# Antibody substitutions at the helical face of a histidine kinase domain

The surface covered by this antibody Fv was mostly helical. One stretch offered nonpolar side chains around a glycine, interspersed with polar groups, while another presented a histidine, aspartates and an arginine. The target was a signal transduction histidine kinase dimerisation/phosphoacceptor domain-containing protein from unclassified Chloroflexota.

Target sequence: MPDLHDIIELVTHKTAGRIEEEATADSENLDKISHDIRSSVNIIVGYTQLMLDQTTGKINARQRQALRDILKSSTRLHDLTDAVIRRLDAISGKKQ

Starting design: VH: EVQLQESGPSLVKPSQTLSLTCSVTGDSFTLGIWSWIRKFPGNKLEYMGYIAYSGYASYHPSLKSRISITRDTSKNQHYLQLSSVTTEDTATYYCANYYGLYWGEGTLVTVSA VL: DIVLTQSPATLSVTPGDSVSLSCRASQSVDFLLHWYQQKSHESPRLLIKYASSRASGIPSRFSGSGSGTDFTLSINSVETEDFGMYFCQQLLSGLFTFGGGTKLEIK

Here is the predicted structure of the unmutated complex.
Amino acid sequence: MPDLHDIIELVTHKTAGRIEEEATADSENLDKISHDIRSSVNIIVGYTQLMLDQTTGKINARQRQALRDILKSSTRLHDLTDAVIRRLDAISGKKQ
Amino acid sequence: EVQLQESGPSLVKPSQTLSLTCSVTGDSFTLGIWSWIRKFPGNKLEYMGYIAYSGYASYHPSLKSRISITRDTSKNQHYLQLSSVTTEDTATYYCANYYGLYWGEGTLVTVSA
Amino acid sequence: DIVLTQSPATLSVTPGDSVSLSCRASQSVDFLLHWYQQKSHESPRLLIKYASSRASGIPSRFSGSGSGTDFTLSINSVETEDFGMYFCQQLLSGLFTFGGGTKLEIK
Repeated sequence: MPDLHDIIELVTHKTAGRIEEEATADSENLDKISHDIRSSVNIIVGYTQLMLDQTTGKINARQRQALRDILKSSTRLHDLTDAVIRRLDAISGKKQ
Repeated sequence: EVQLQESGPSLVKPSQTLSLTCSVTGDSFTLGIWSWIRKFPGNKLEYMGYIAYSGYASYHPSLKSRISITRDTSKNQHYLQLSSVTTEDTATYYCANYYGLYWGEGTLVTVSA
Repeated sequence: DIVLTQSPATLSVTPGDSVSLSCRASQSVDFLLHWYQQKSHESPRLLIKYASSRASGIPSRFSGSGSGTDFTLSINSVETEDFGMYFCQQLLSGLFTFGGGTKLEIK
């Protein structure tokens, strides 16, 4: 007949193991999400700068100003993404 | 329109901290992301790290234990500190915008006894 | 983690020759690659931004091509002021690594 203490220890050990696996997966997912967001912002910045160069076609003054505003917002988005990830890392206790 | 200029000492002794300033004019400093890059005597470029608009800094893994990039938005300046330098840190140091479109003139820092 | 491999390491040419310099990335960087020229005692000069767009003031003898992992800088009819170092830089991953460089020298 299994002892209640032994059953409790087994369940506790399996639960602790699962919590550690979930925390590790969350940290790896945050790193990948952060990388994917930064890469996407860099692509947006690249296209915006190519359009400002008129490599993709002529642009008028209003389009130029809109592209400059897009570039400014993309730079802010990169910053905000880094700030959000840093706060999530601090909450999880992850140290970079 | 954006101009960057590095400043600081050209000679640093081993084990000391290398400290450089980058002054930025011609754009909104608080909205920019700014990088430090160095070129070794063998013509190898190393991307050292950047500081973002929020003040978050990210560093090359090989430098992470000794590097600090900080800023003062009221002065439109950002700073590089590299601690525990050796002769292998002798290089020309550049600041640039994050996307590599604007570079400073560079400053040669020699680490020697 | 993105490694850029430039080849050849050194290219010896006579003024008037046309040359191609290679930059290969260890993983795709899409179109996010810059080419720089650096002459002795100068800061890097942006030649080609985003694989193929000539930077302001760059002569038309310079051109860039490629995407993904394979990039080429072409110099049509090298001039004496073109000798020096050439670097590629990727701008996809947050720490924007450089290639090891190609030295263009007079034969």

All structures and outcomes described here were predicted by computation, and none was measured. Residues are numbered sequentially along each chain, not by an antibody scheme. Binder residues are marked heavy or light, and all others belong to the target. Each variant was made from, and compared with, the working design, meaning the best so far.

## Heavy Tyr56→Val + heavy Leu101→Tyr + light Leu91→Arg

Heavy Tyr56 lay against Asp82 and Arg86, while heavy Leu101 grazed Gln49 and light Leu91 grazed Asn42. The predicted effect was strongly negative. The antibody could not be placed reliably, so no contacts were available to explain the loss.

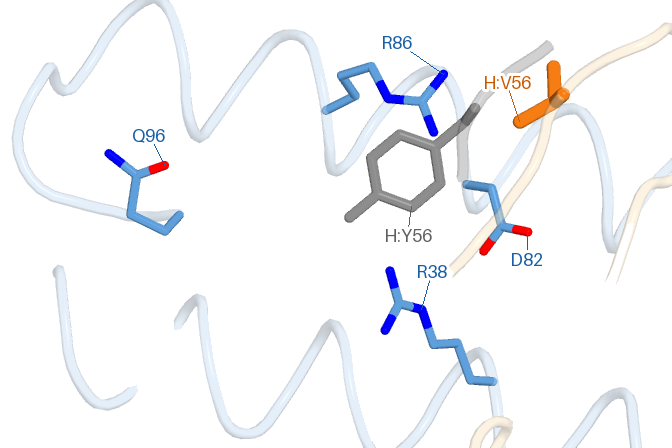
Heavy Tyr56→Val near Asp82 and Arg86, with the old side chain gray, the new one orange and target residues blue. Each close-up shows one of several predicted models, with close polar atoms joined by dashes; some don't hold up in repeat predictions, and the text doesn't count them.

## Heavy Tyr56→Thr + heavy Tyr98→Met + light Lys49→Thr

Besides heavy Tyr56, this variant replaced heavy Tyr98, hydrogen-bonded to His78, and light Lys49, salt-bridged to Asp53. It was computed to be highly unfavorable, with no dependable binding geometry. Removing polar partners from both chains may have been too costly.

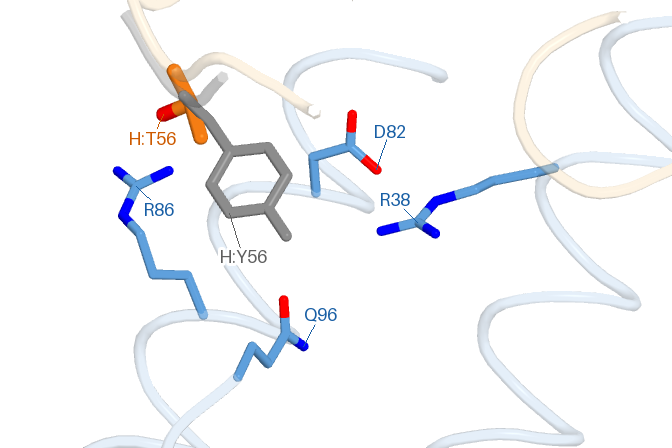
Heavy Tyr56→Thr with the target's Arg38, Asp82, Arg86 and Gln96.

## Heavy Tyr56→Trp

The ring resting on Asp82 and Arg86 was enlarged. The predicted effect was neutral, and the starting design stayed. Tryptophan kept only the Arg86 contact, so its extra surface apparently added little.

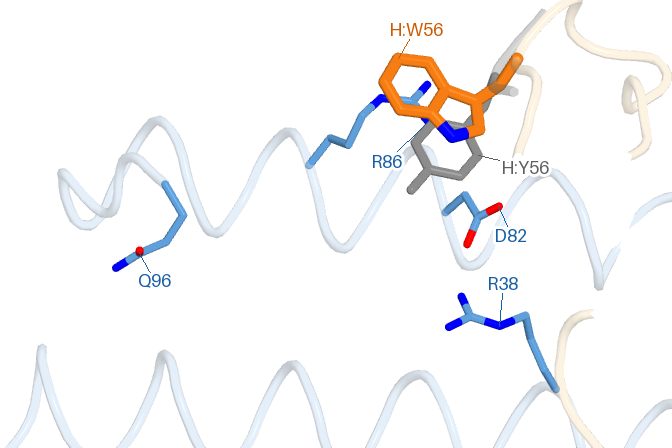
Heavy Tyr56→Trp beside Asp82 and Arg86.

## Heavy Ile33→His + light Phe31→Gly + light Tyr50→Asn

Heavy Ile33 touched Thr75 and His78. Both light-chain rings covered Gly46 and Leu50, and light Tyr50 hydrogen-bonded to Gln49. The computed result was very unfavorable, leaving the complex uncertain. Glycine exposes a flat patch of helix, which the smaller replacements probably could not cover.

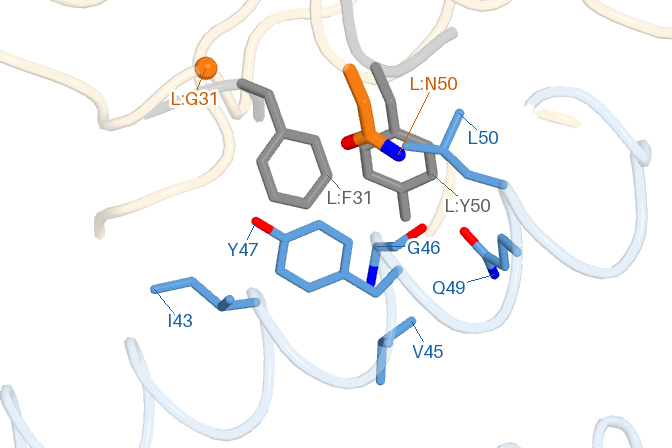
Light Tyr50→Asn + light Phe31→Gly around Gly46, Tyr47, Gln49 and Leu50.

## Light Phe31→Lys + light Lys49→His + light Leu92→Ser

Light Phe31 met Gly46, Tyr47 and Leu50, light Lys49 paired with Asp53, and light Leu92 contacted Ser39, Asn42 and Ile43. Replacing them had a strongly negative predicted effect, and no trustworthy arrangement emerged. A charge on the nonpolar patch and a weakened salt bridge were both plausible causes.

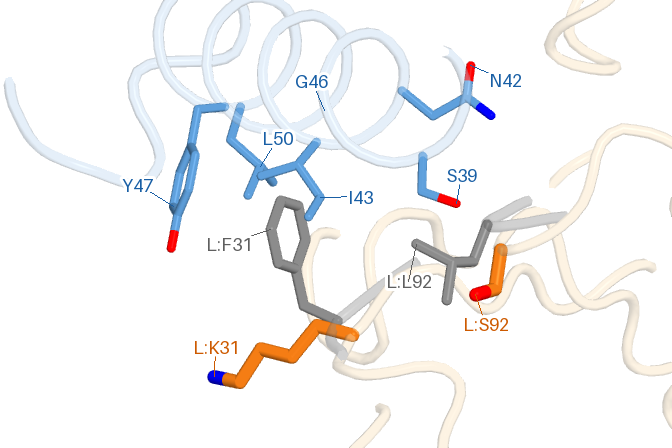
Light Leu92→Ser + light Phe31→Lys near Ser39, Ile43 and Tyr47.

## Heavy Tyr99→Leu

Heavy Tyr99, in CDR-H3, leaned on Val45. Leucine was computed to be unfavorable. It still reached Val45, but heavy Ile33 lost Thr75, heavy Tyr50 lost His78, and heavy Tyr53 lost its backbone hydrogen bond to Asp79. The ring may have helped position the rest of the heavy chain.

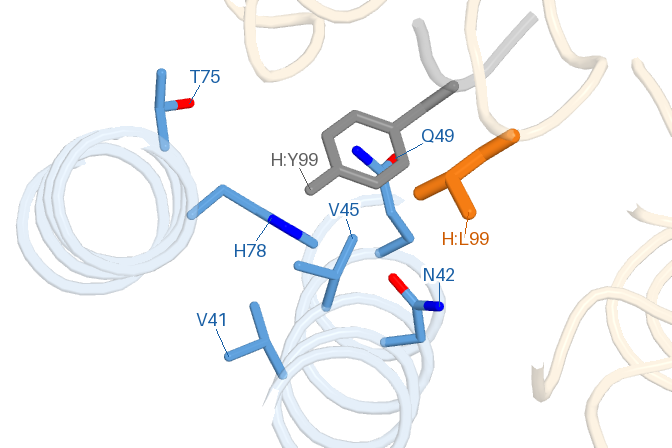
Heavy Tyr99→Leu with Val45, Thr75 and His78.

## Heavy Tyr99→Phe + light Leu32→Gly + light Leu91→Ile

Heavy Tyr99 touched Val45, light Leu32 sat against Asn42 and Ile43, and light Leu91 brushed Asn42. The prediction was sharply negative, without a reliable placement. Deleting the light Leu32 side chain was the most drastic change, although the conservative substitutions could not be cleared of blame.

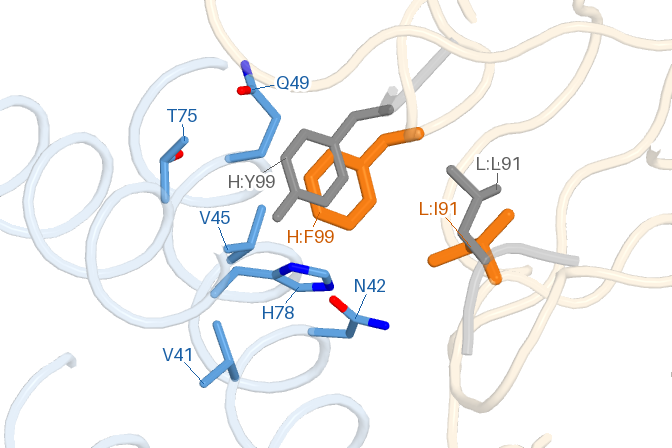
Heavy Tyr99→Phe + light Leu91→Ile near Asn42 and Val45.

## Heavy Tyr53→Ser + light Ser53→Thr + light Leu92→Gly

Heavy Tyr53 lay against Asp79 and made a backbone hydrogen bond to it. Light Ser53 bonded to Thr55, and light Leu92 contacted Ser39, Asn42 and Ile43. The predicted effect was positive, and this variant became the working design.

Heavy Ser53 kept the backbone bond and added a side-chain bond to Asp79, while light Thr53 nestled against Leu50 and Thr55. Light Gly92 retained only faint contacts, and heavy Tyr56 lost Asp82. A hydroxyl suited to the carboxylate and a methyl group near Leu50 may have outweighed those losses, though no substitution was isolated.

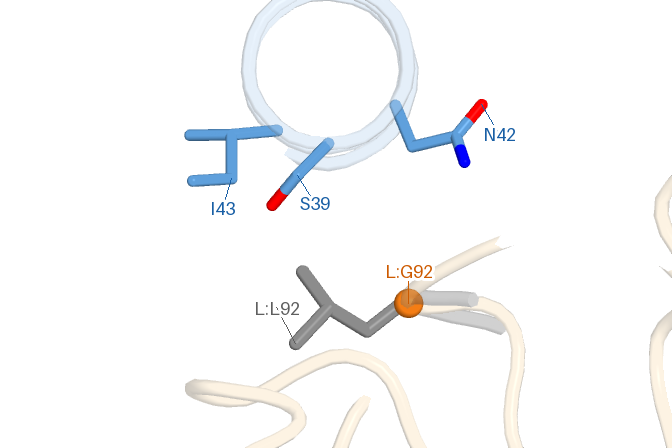
Light Leu92→Gly beside Ser39, Asn42 and Ile43.

## Heavy Tyr98→Lys + light Gly92→Thr + light Ser93→Arg

Heavy Tyr98 engaged His78, whereas light Gly92 skimmed Ser39 and Asn42, and light Ser93 skimmed His35 and Asn42. This combination was computed to be unfavorable. Heavy Lys98 bonded to His78, light Thr92 to Ser39 and Asn42, and light Arg93 to His35, while heavy Ile33 lost His78. With so much apparently gained, the contacts did not readily explain the decline.

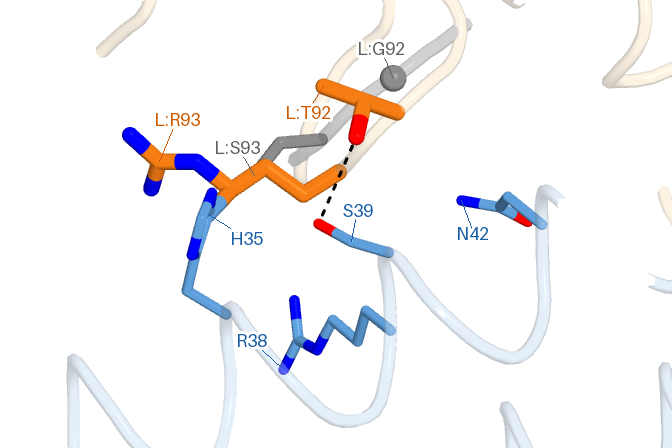
Light Gly92→Thr + light Ser93→Arg near His35, Ser39 and Asn42.

## Heavy Tyr56→Trp

Heavy Tyr56 now rested only on Arg86. Tryptophan again made no appreciable predicted difference and was not kept. It preserved that contact, suggesting that either ring could accommodate the arginine.

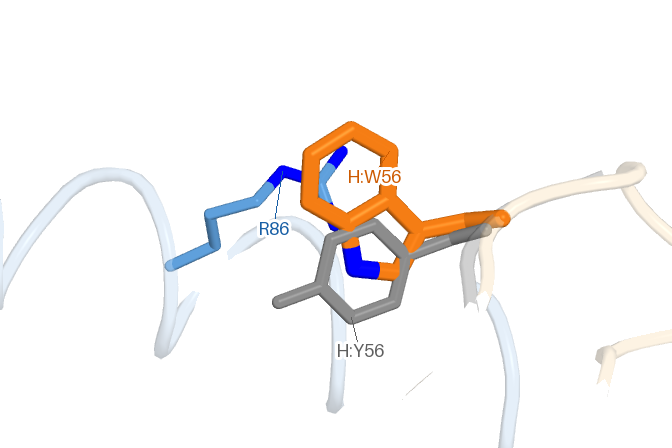
Heavy Tyr56→Trp next to Arg86.

## Heavy Tyr99→Ser

The ring against Val45 gave way to a small polar side chain. The predicted effect was strongly negative. Serine made no persistent target contact. Heavy Leu31 gained contacts with Val45, Leu71 and Thr75, but heavy Ser53 lost its backbone bond to Asp79. As with leucine, removing the ring seemed to shift the heavy chain.

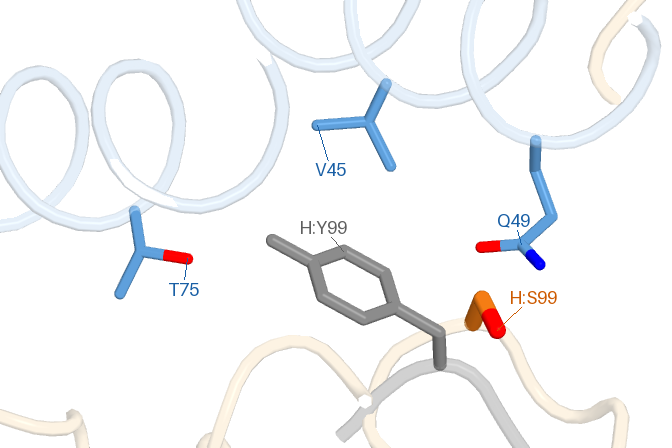
Heavy Tyr99→Ser with Val45, Gln49 and Thr75.

## Heavy Ser53→Asp + light Phe31→Leu + light Tyr50→Lys

Heavy Ser53 bonded to Asp79, and the light-chain rings covered the helix from Ile43 to Leu50. The variant was computed to be very unfavorable, and its position on the target was unresolved. Repulsion from Asp79 and loss of aromatic cover could each have contributed.

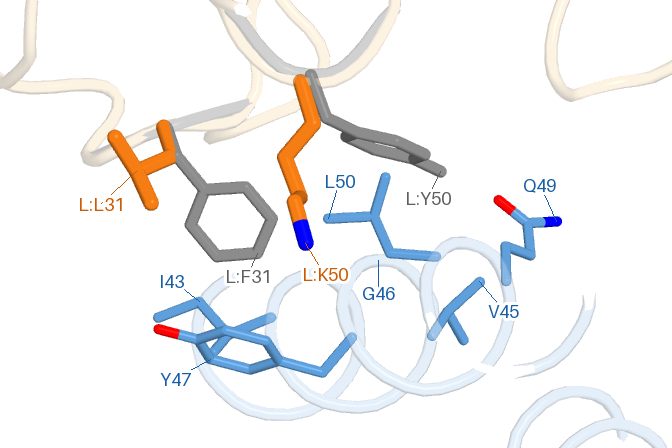
Light Tyr50→Lys + light Phe31→Leu around Ile43, Gly46 and Leu50.

## Heavy Ala52→Asn + heavy Tyr56→Trp + light Leu95→Ile

Heavy Ala52 scarcely reached Asp79, heavy Tyr56 met Arg86, and light Leu95 had no lasting target contact. The computed effect was favorable, and all three substitutions entered the working design.

Heavy Asn52 lay against Asp79 and hydrogen-bonded to Asp82. Heavy Trp56 kept Arg86, and light Ile95 remained uninvolved. Elsewhere, heavy Tyr50 reached Asp82, heavy Ser54 bonded to Asp79 and heavy Lys64 touched Gln96, while light Phe96 loosened from Asn42. Asparagine, whose amide can donate bonds to carboxylates, was a plausible contributor but was never tested alone.

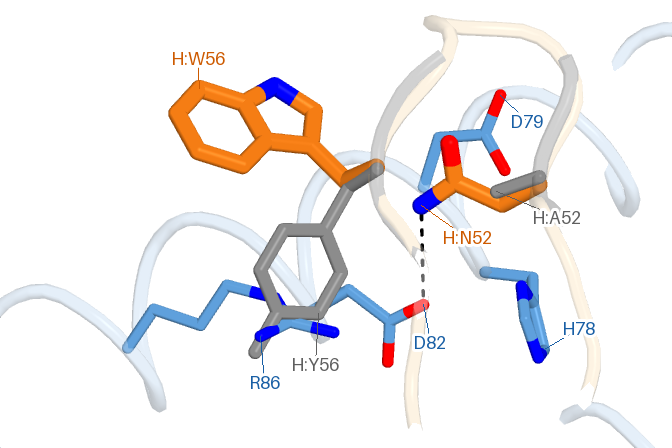
Heavy Ala52→Asn + heavy Tyr56→Trp near Asp79, Asp82 and Arg86.

## Heavy Ser53→Arg + light Leu32→Ala + light Leu91→Val

Heavy Ser53 bonded to Asp79, light Leu32 covered Asn42 and Ile43, and the light Leu91 backbone bonded to Asn42. A large negative effect was predicted, with no credible docking. Any attraction between arginine and Asp79 may have been outweighed by its bulk or by thinner light-chain packing.

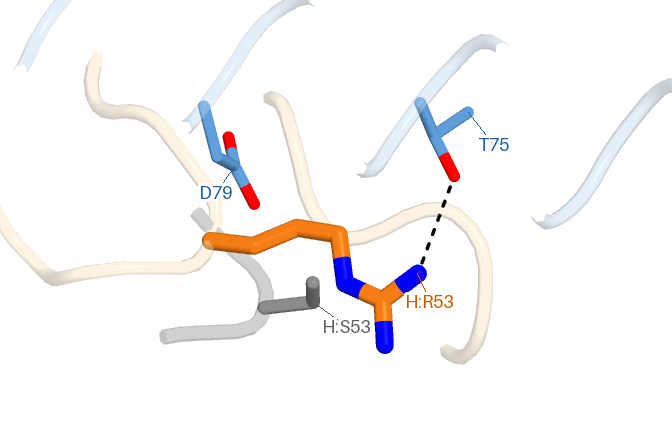
Heavy Ser53→Arg beside Thr75 and Asp79.

## Heavy Leu31→Ser + heavy Asn52→Ser + heavy Ser53→Leu

Heavy Leu31 touched Lys72 and Thr75, while heavy Asn52 and heavy Ser53 bonded to Asp82 and Asp79, respectively. The predicted effect was negative. Heavy Ser31 disengaged, heavy Ser52 only grazed Asp79, and heavy Leu53 lay against Thr75 and Asp79, keeping the backbone bond. Nonpolar contact seemed a poor exchange for side-chain hydrogen bonds at this acidic patch.

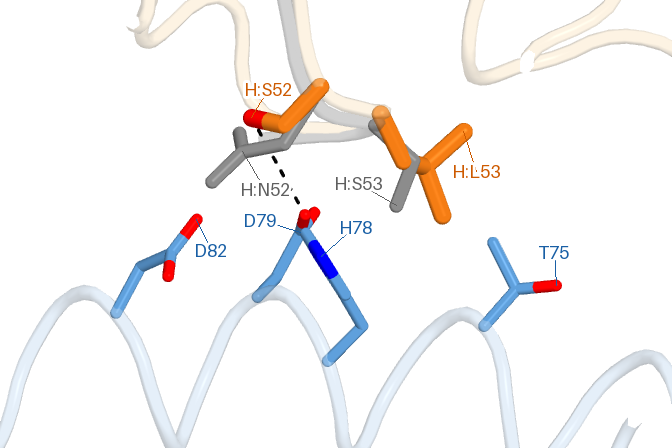
Heavy Ser53→Leu + heavy Asn52→Ser near Thr75, Asp79 and Asp82.

## Heavy Leu31→Asp + light Phe31→Glu + light Gly94→Ser

Heavy Leu31 met Lys72 and Thr75, light Phe31 covered Ile43, Gly46 and Tyr47, and light Gly94 brushed Arg38. The changes were computed to be highly unfavorable, leaving the binding mode uncertain. Burying glutamate against a nonpolar patch would probably be costly, since carboxylates resist losing their water.

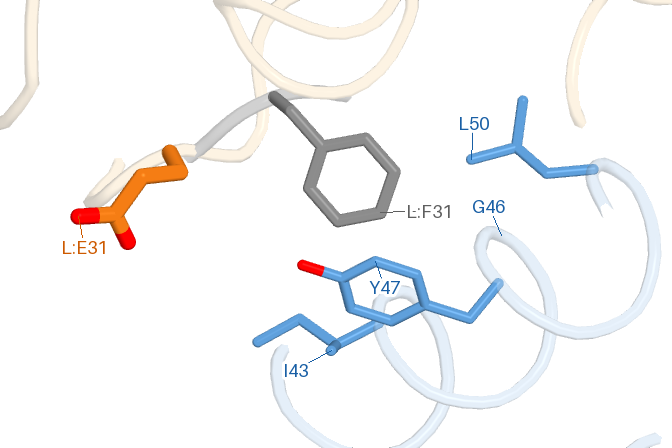
Light Phe31→Glu with Ile43, Gly46, Tyr47 and Leu50.

## Light Phe96→Gly

Light Phe96, in CDR-L3, made only marginal contact with Asn42. Its removal was computed to be neutral, so the working design kept phenylalanine. Glycine did not engage the target, and heavy Tyr98 lost its hydrogen bond to His78. Neither interaction appeared essential in this setting.

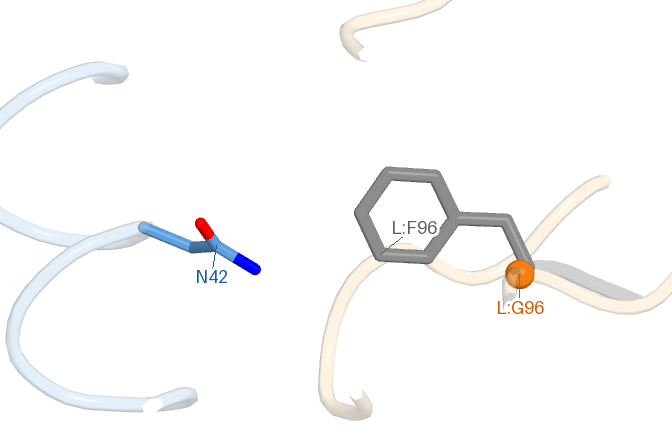
Light Phe96→Gly near Asn42.

## Heavy Tyr98→Lys

Heavy Tyr98 pressed against His78 and hydrogen-bonded to it. On its own, lysine had a positive predicted effect and was carried forward. It kept the hydrogen bond, and light Phe96 regained its packing against Asn42.

A flexible donor may have let the interface settle, but lysine also approached the like-charged Arg38, so the contacts explained the gain only partly. Its earlier unfavorable showing could have reflected the accompanying light-chain substitutions or the different working design.

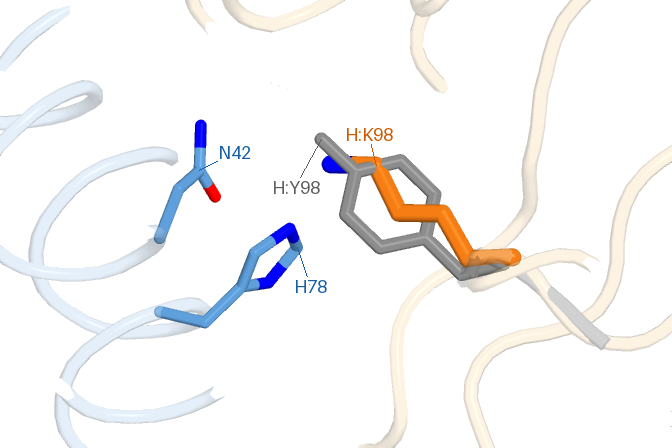
Heavy Tyr98→Lys with Asn42 and His78.

## The resulting design and the target's preferences

The best design overall carried heavy Ala52→Asn + heavy Tyr53→Ser + heavy Tyr56→Trp + heavy Tyr98→Lys + light Ser53→Thr + light Leu92→Gly + light Leu95→Ile. Relative to the start, it was computed to be strongly favorable, with a confidently modelled interface.

Final design: VH: EVQLQESGPSLVKPSQTLSLTCSVTGDSFTLGIWSWIRKFPGNKLEYMGYINSSGWASYHPSLKSRISITRDTSKNQHYLQLSSVTTEDTATYYCANKYGLYWGEGTLVTVSA VL: DIVLTQSPATLSVTPGDSVSLSCRASQSVDFLLHWYQQKSHESPRLLIKYASTRASGIPSRFSGSGSGTDFTLSINSVETEDFGMYFCQQLGSGIFTFGGGTKLEIK

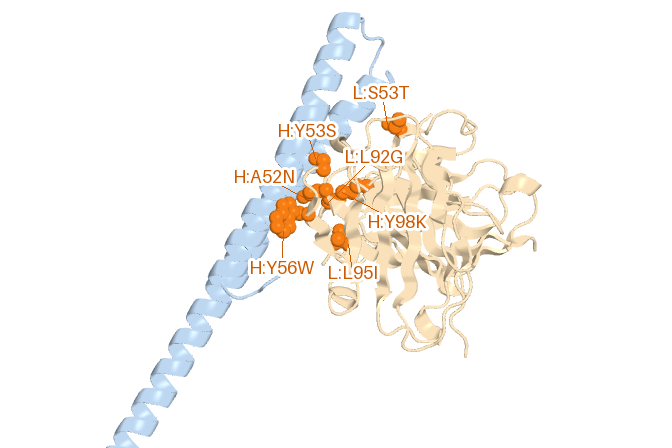
The whole final complex, with the target pale blue, the binder pale orange and side chains that differ from the start as orange spheres.

At Asp79 and Asp82, the predictions favored compact, neutral hydrogen-bond donors at heavy positions 52 to 54, with either tyrosine or tryptophan at heavy 56 against Arg86. Around His78, the favored design combined packing by heavy Ile33 and heavy Tyr50 with a hydrogen bond from heavy Lys98. Against Val45, single substitutions favored heavy Tyr99 over leucine or serine.

Along the helix from Asn42 to Leu50, the predictions favored keeping the aromatic and nonpolar cover of light Phe31, light Leu32 and light Tyr50, flanked by the salt bridge from light Lys49 to Asp53. They argued against shrinking or charging that cover, and against charged or bulky replacements for heavy Ser53, although those warnings rested on combined substitutions.